User: The target is a Pseudomonas phage tail assembly chaperone-like domain-containing protein: MRKYLALNDAREVIAHLIEGVHEIPSDAVLIDAERWYEVTQNIGYTWHFSDDRVLSKHPKIVPLEDPARFERERRDTELAAVIWLRERHRDQKEIGFGTALSDAQFEELLLYIQALRDWPQSPNFPDIEHRPLAPAWIANQTE

The starting design is a 63-residue minibinder: SSIVEEIVKEIMEKYDLPEEDLEKFLEVIRSGNYGSGNALPFYLEYKEAFFDFWKLLDEKEKQ

Where do they meet?

Reply: The binder's third helix and a preceding loop supply most contacts. The target site includes helical Trp36, Tyr37, Thr40 and Gln41, strand residues Lys3, His16 and Ile18, and loop residues Met1, Val21 and Ile43. All structures and outcomes here are computed, with none confirmed by experiment.

User: In the third helix, binder Leu40 touches target Ile43 and Leu64, while binder Glu48 has no lasting partner. Does predicted binding rise after L40E+E48P?

Reply: Yes, sharply, making this the running best. Binder Glu40 keeps only target Ile43, and Pro48 makes no steady contact. The pose shifts, and the backbones of binder Gly32 and Trp54 lose hydrogen bonds to target His16 and Tyr37, respectively. These contacts do not explain the gain.

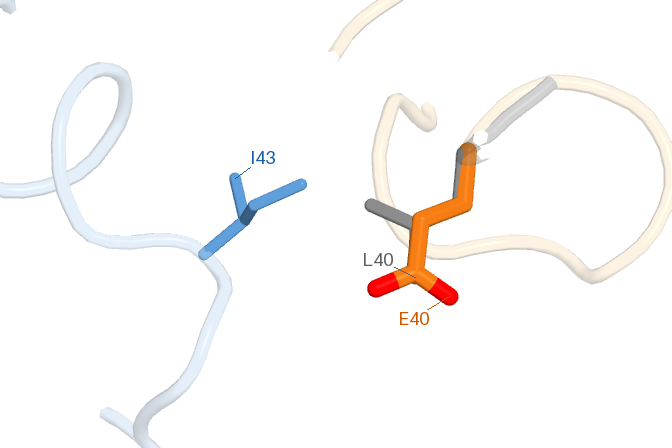
L40E beside target Ile43, with the old binder overlaid on the new pose, the old side chain gray, the new orange and the target blue. In every panel, a dashed line is a polar contact in that particular model; some don't hold up in repeat predictions, and the text doesn't count them.

User: Binder Asp58 forms a salt bridge with target Lys3 and hydrogen-bonds to Tyr37; binder Glu61 touches target Met1 and bonds to its backbone. Is D58E+E61D predicted to bind more tightly or loosely than the running best?

Reply: More tightly, so both changes stay. Glu58 keeps the salt bridge without the Tyr37 bond, and Asp61 preserves the Met1 contacts. Both remain acidic, so their new lengths may simply fit better.

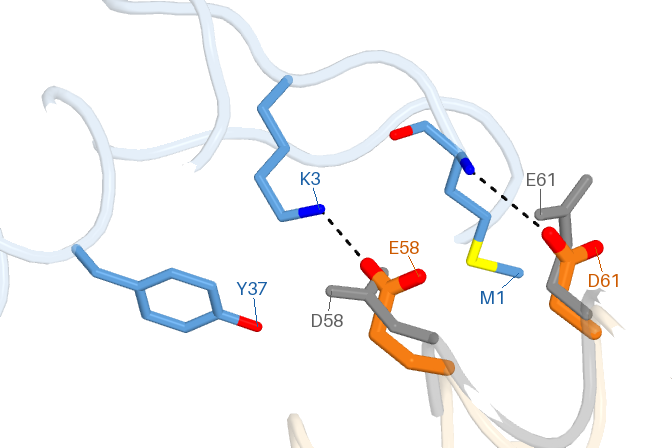
D58E+E61D with target Met1, Lys3 and Tyr37.

User: Binder loop residue Tyr34 rests against target His16, Thr40 and Ile43, and binder Leu44 against Ile43. Should Y34F+L44R go forward?

Reply: No; it greatly undermines predicted binding. Phe34 keeps the same partners, but Arg44 only grazes target Ile43 and Gly44. A charged side chain probably covers the nonpolar isoleucine poorly, though the missing hydroxyl could also matter.

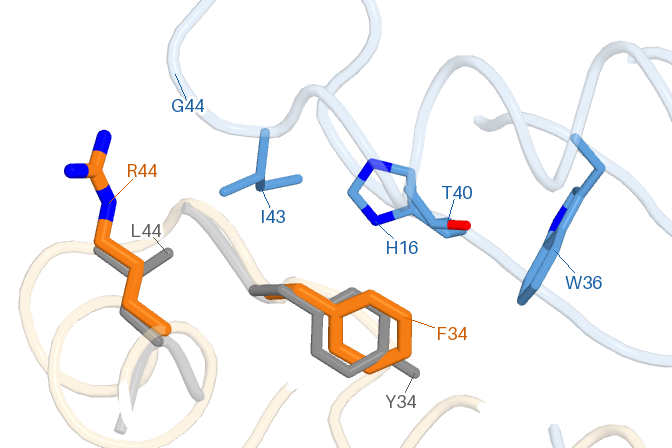
Y34F+L44R with target His16, Thr40, Ile43 and Gly44.

User: Binder Leu57 touches target Met1 and Val21, and binder Asp61 bonds to the Met1 backbone. What does L57I+D61L do?

Reply: It impairs predicted binding. Ile57 loses Met1, while Leu61 touches target Met1 and Gly20 but cannot form the side-chain hydrogen bond. A poorer hold on the target's first residue may be responsible.

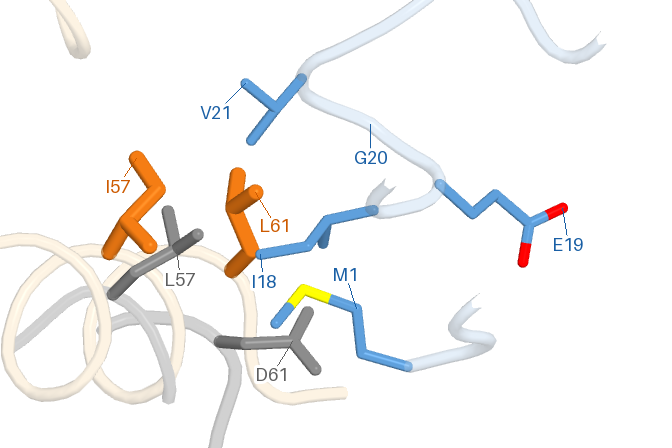
L57I+D61L with target Met1, Gly20 and Val21.

User: Binder Leu44 meets target Ile43; binder Lys47 lies against target Gln41 and bonds to its backbone. Does L44Y+K47Y tighten or loosen the modelled complex?

Reply: It loosens it greatly. Both tyrosines touch Ile43, but the Gln41 bond disappears, binder Tyr34 loses target Thr40, and binder Glu40 loses Ile43. The rings may crowd this patch.

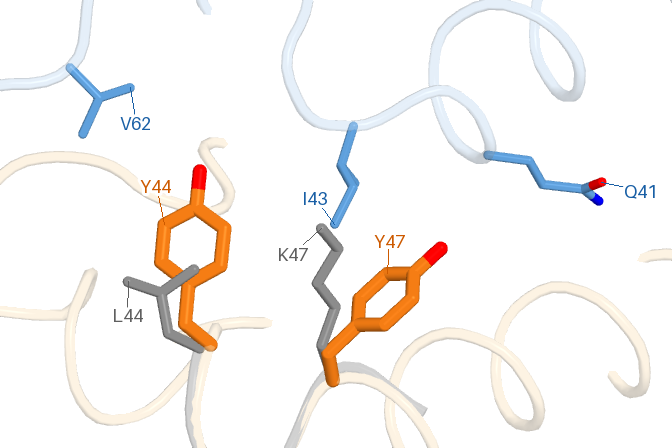
L44Y+K47Y with target Gln41, Ile43 and Val62, the old binder overlaid on the new pose.

User: Binder Phe51 contacts target Tyr37, Thr40 and Gln41; binder Trp54 contacts target Ile18, Trp36 and Tyr37. Does predicted binding rise after F51Q+W54F?

Reply: No, it stays about flat, and the running best stands. Gln51 keeps Gln41 and hydrogen-bonds to Thr40, perhaps offsetting the lost ring. Phe54 reaches the same partners as tryptophan.

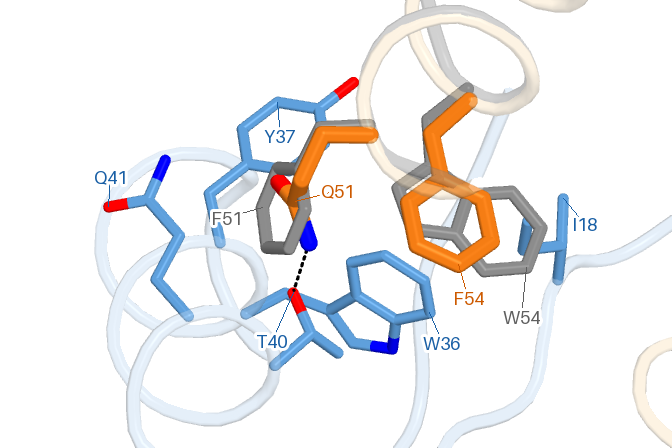
F51Q+W54F with target Ile18, Trp36, Tyr37, Thr40 and Gln41, the old binder overlaid on the new pose.

User: Binder Phe51 lies against the target helix, and binder Glu58 pairs with target Lys3. Is F51L+E58G tighter or looser in the prediction?

Reply: Far looser. No reliable pose emerges, so new contacts are unknown. Removing both a ring and a salt bridge may be costly, and glycine tends to destabilize helices.

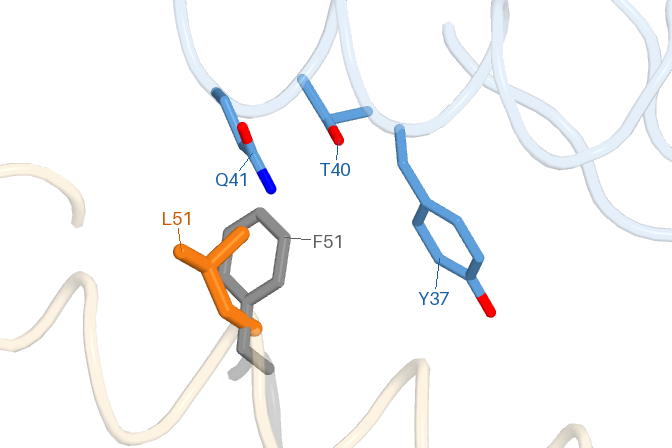
F51L with target Tyr37, Thr40 and Gln41.

User: Binder Leu44 touches target Ile43, and binder Lys47 bonds to target Gln41. Should L44I+K47L be kept?

Reply: No; predicted binding suffers badly. Ile44 still meets Ile43, but Leu47 only brushes target Thr40 and Gln41. Losing lysine's hydrogen bond is a plausible cause, as is isoleucine's weaker preference for helices.

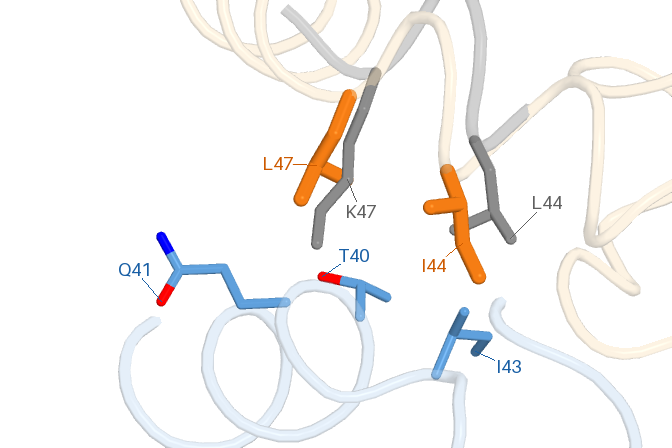
L44I+K47L with target Thr40, Gln41 and Ile43.

User: With binder Leu44 against target Ile43 and binder Glu58 paired with target Lys3, explain what L44V+E58V does.

Reply: It severely impairs predicted binding and leaves the pose uncertain. Valine is short, uncharged and less suited to helices, so packing, charge pairing and helix stability could all suffer.

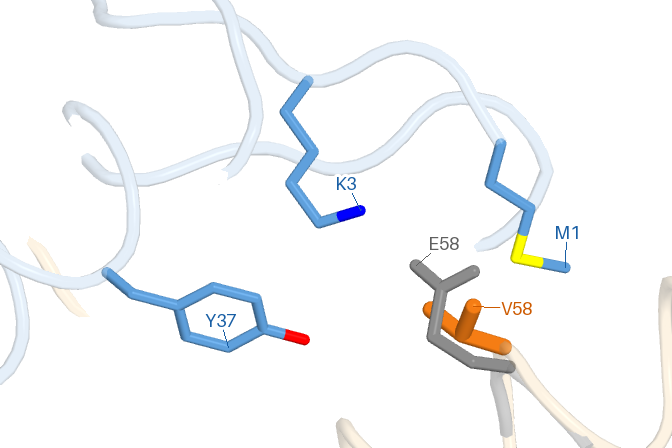
E58V with target Met1, Lys3 and Tyr37, the variant overlaid on the earlier pose.

User: Binder Lys47 and Phe51 both touch target Gln41, and the ring also meets target Tyr37 and Thr40. Does K47H+F51N tighten or loosen the modelled complex?

Reply: It loosens it greatly, with no dependable pose. Histidine may fall short of lysine's backbone partner, while asparagine offers little nonpolar surface.

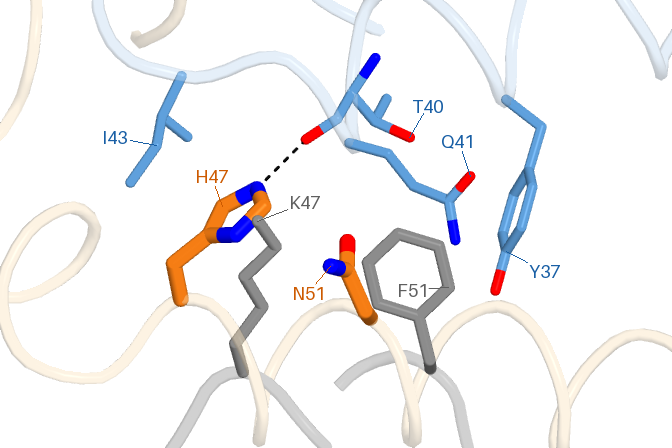
K47H+F51N with target Tyr37, Thr40, Gln41 and Ile43.

User: Binder Val4, in the first helix, touches target Val21. Binder Tyr43 bonds to the target Thr40 backbone and touches target Ile43. Does predicted binding rise after V4S+Y43W?

Reply: No, it falls steeply. Ser4 has no steady partner, Trp43 touches Thr40 and Ile43 without the hydrogen bond, and binder Asp61 loses its bond to target Met1. Any of these losses could contribute.

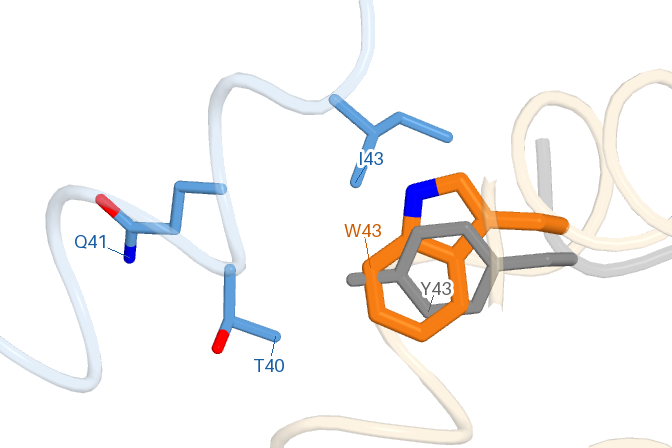
Y43W with target Thr40, Gln41 and Ile43.

User: Binder Tyr34 covers target His16, Thr40 and Ile43, and binder Phe51 meets the target helix. Is Y34H+F51G expected to bind more tightly or loosely?

Reply: Far more loosely, and the binder cannot be placed with confidence. Shrinking one ring and deleting the other probably removes too much packing around Thr40.

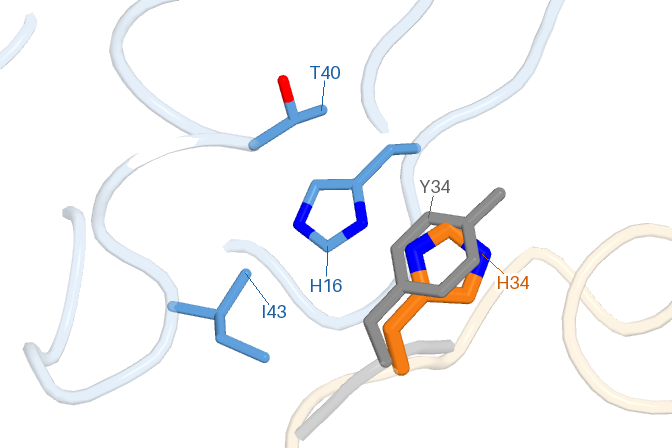
Y34H with target His16, Thr40 and Ile43.

User: Binder Tyr43 bonds to target Thr40, and binder Glu58 pairs with target Lys3. Should Y43F+E58D go forward?

Reply: No; it weakens predicted binding. Phe43 keeps target Ile43 but loses the bond. Asp58 retains the salt bridge and regains a bond to target Tyr37. Either the missing hydroxyl or the shorter acid could be responsible.

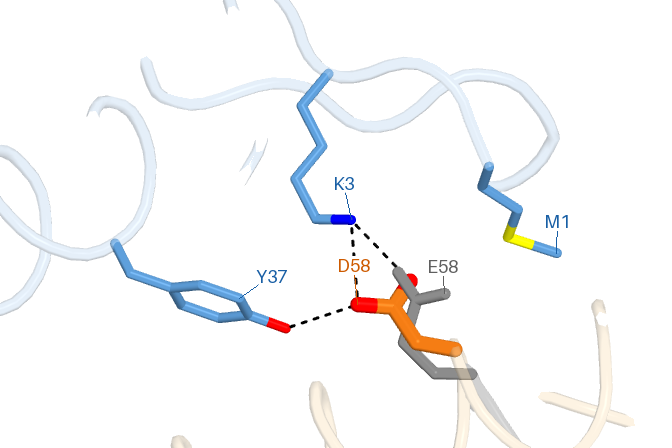
E58D with target Met1, Lys3 and Tyr37.

User: Starting from those same contacts with target Thr40 and Lys3, what does Y43F+E58Q do?

Reply: It strongly impairs predicted binding. Phe43 again keeps target Ile43, but Gln58 only skims target Met1, Lys3 and Tyr37. Since the previous trial shares Y43F, the larger drop suggests that negative charge matters at binder position 58.

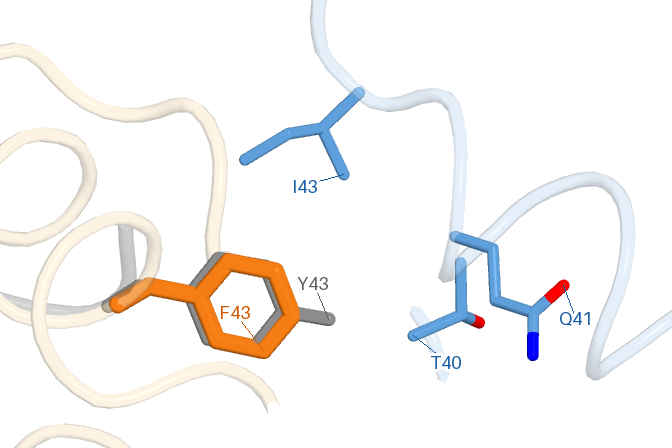
Y43F with target Thr40, Gln41 and Ile43.

User: Binder Glu45 has no steady target contact, while binder Trp54 meets target Ile18, Trp36 and Tyr37. Does E45K+W54F tighten or loosen the modelled complex?

Reply: It tightens it, and both changes enter the running best. Phe54 keeps those partners and adds target Thr40, while Lys45 remains without one. The smaller ring may fit better, but the charge reversal could also contribute, especially as F51Q+W54F brings no gain.

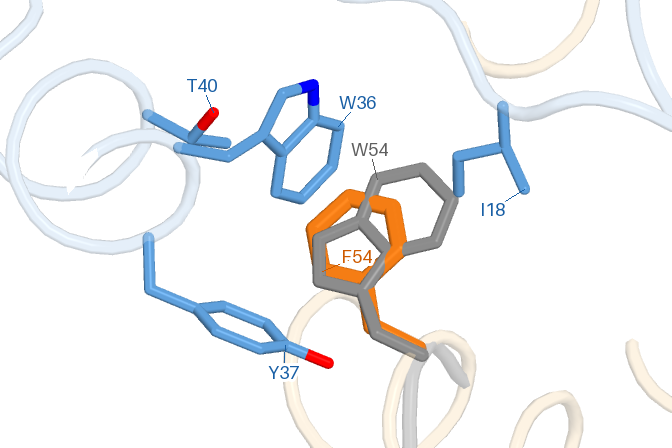
W54F with target Ile18, Trp36, Tyr37 and Thr40, the old binder overlaid on the new pose.

User: Binder Tyr15, in the first helix, lacks a lasting target partner; binder Tyr43 bonds to target Thr40. Does predicted binding rise after Y15F+Y43F?

Reply: No, it stays about level, so neither is kept. Phe15 gains no partner, and Phe43 touches target Ile43 without the bond. That hydroxyl seems dispensable, which points to position 58 in the earlier Y43F trials.

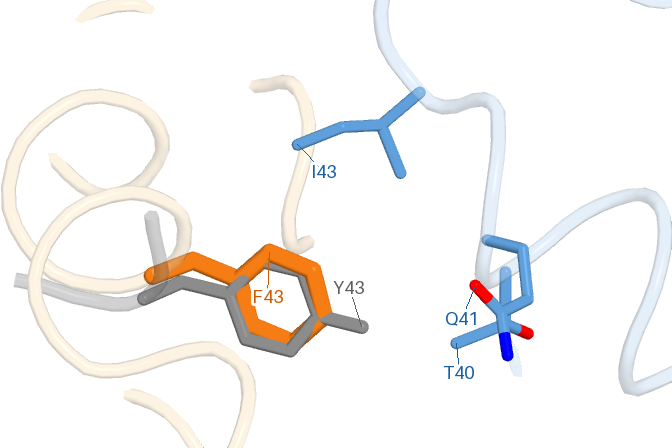
Y43F beside target Thr40, Gln41 and Ile43.

User: Binder Tyr43 bonds to target Thr40, and binder Phe54 nestles among target Ile18, Trp36, Tyr37 and Thr40. Is Y43F+F54Q predicted to be tighter or looser?

Reply: Far looser. Phe43 keeps target Ile43, Gln54 touches only target Lys3 and Trp36, and binder Tyr34 loses target His16. As Y43F seems tolerated, losing the nonpolar ring at 54 is the likelier cause.

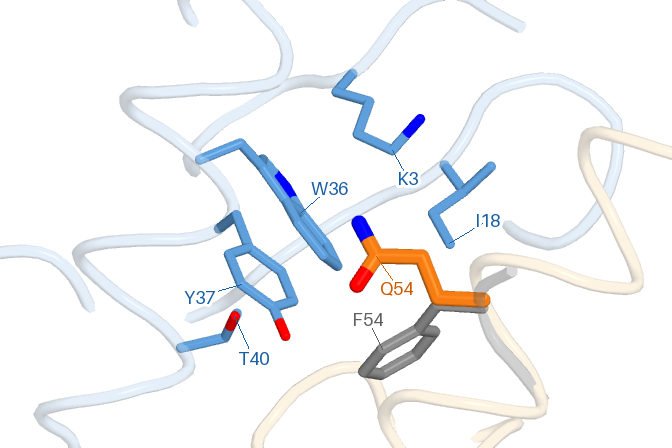
F54Q with target Lys3, Ile18, Trp36, Tyr37 and Thr40.

User: Binder Tyr43 engages target Thr40 and Ile43; binder Phe51 spans target Tyr37, Thr40 and Gln41. Should Y43W+F51H be adopted?

Reply: No; predicted binding drops sharply. Trp43 keeps the backbone bond, but His51 loses Tyr37 and binder Phe54 loses Thr40. Extra bulk at 43 or a smaller, polar ring at 51 may disturb the fit.

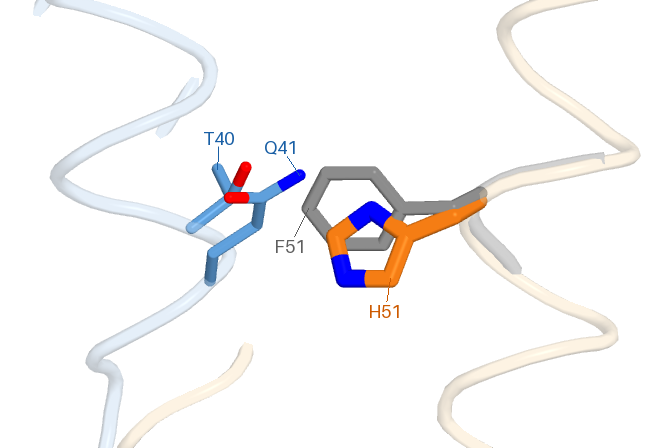
F51H with target Thr40 and Gln41, the old binder overlaid on the new pose.

User: Binder Phe42 makes no steady target contact, and binder Phe54 sits against target Ile18, Trp36, Tyr37 and Thr40. What does F42K+F54H do?

Reply: It greatly impairs predicted binding, leaving no trustworthy pose. Histidine may be too polar for this patch, and Lys42 might disturb the binder's own fold.

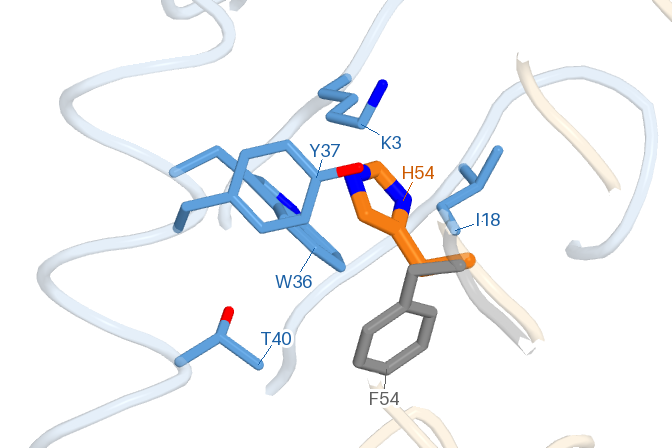
F54H with target Ile18, Trp36, Tyr37 and Thr40, the variant overlaid on the earlier pose.

User: Which design is best overall?

Reply: The one carrying L40E+E45K+E48P+W54F+D58E+E61D, which has a confidently modelled interface and far better predicted binding than the start: SSIVEEIVKEIMEKYDLPEEDLEKFLEVIRSGNYGSGNAEPFYLKYKPAFFDFFKLLEEKDKQ

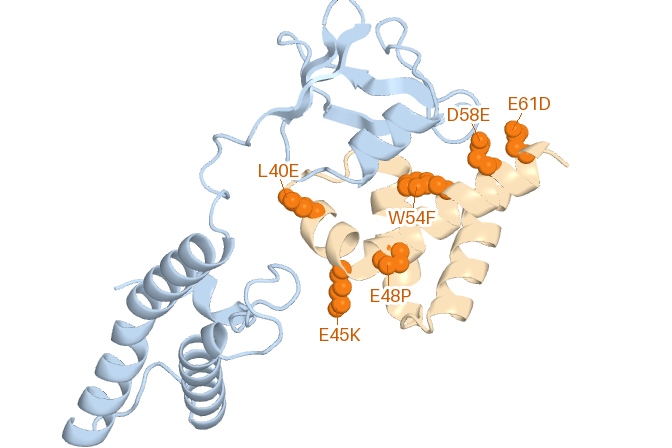
The final complex, with the target pale blue, the binder pale orange and side chains that differ from the start as orange spheres.

User: What does this target want from a binder?

Reply: The predictions favor binder rings at 34, 51 and 54 around the target helix, with binder Tyr43 and Leu44 covering target Ile43. Phenylalanine seems acceptable at binder position 43, as does glutamine at 51 alongside Phe54. The favored polar links join binder Lys47 to the target Gln41 backbone, binder Glu58 to target Lys3, and binder Asp61 to the target Met1 backbone, with binder Leu57 also against Met1. Binder Glu40 and Pro48 are favored together, for unclear reasons.

Because changes come in pairs, individual preferences remain inferences. Within that limit, the predictions argue against removing the binder's acid at 58, putting polar residues at 54 or tryptophan at 43, and replacing Leu44 or Lys47.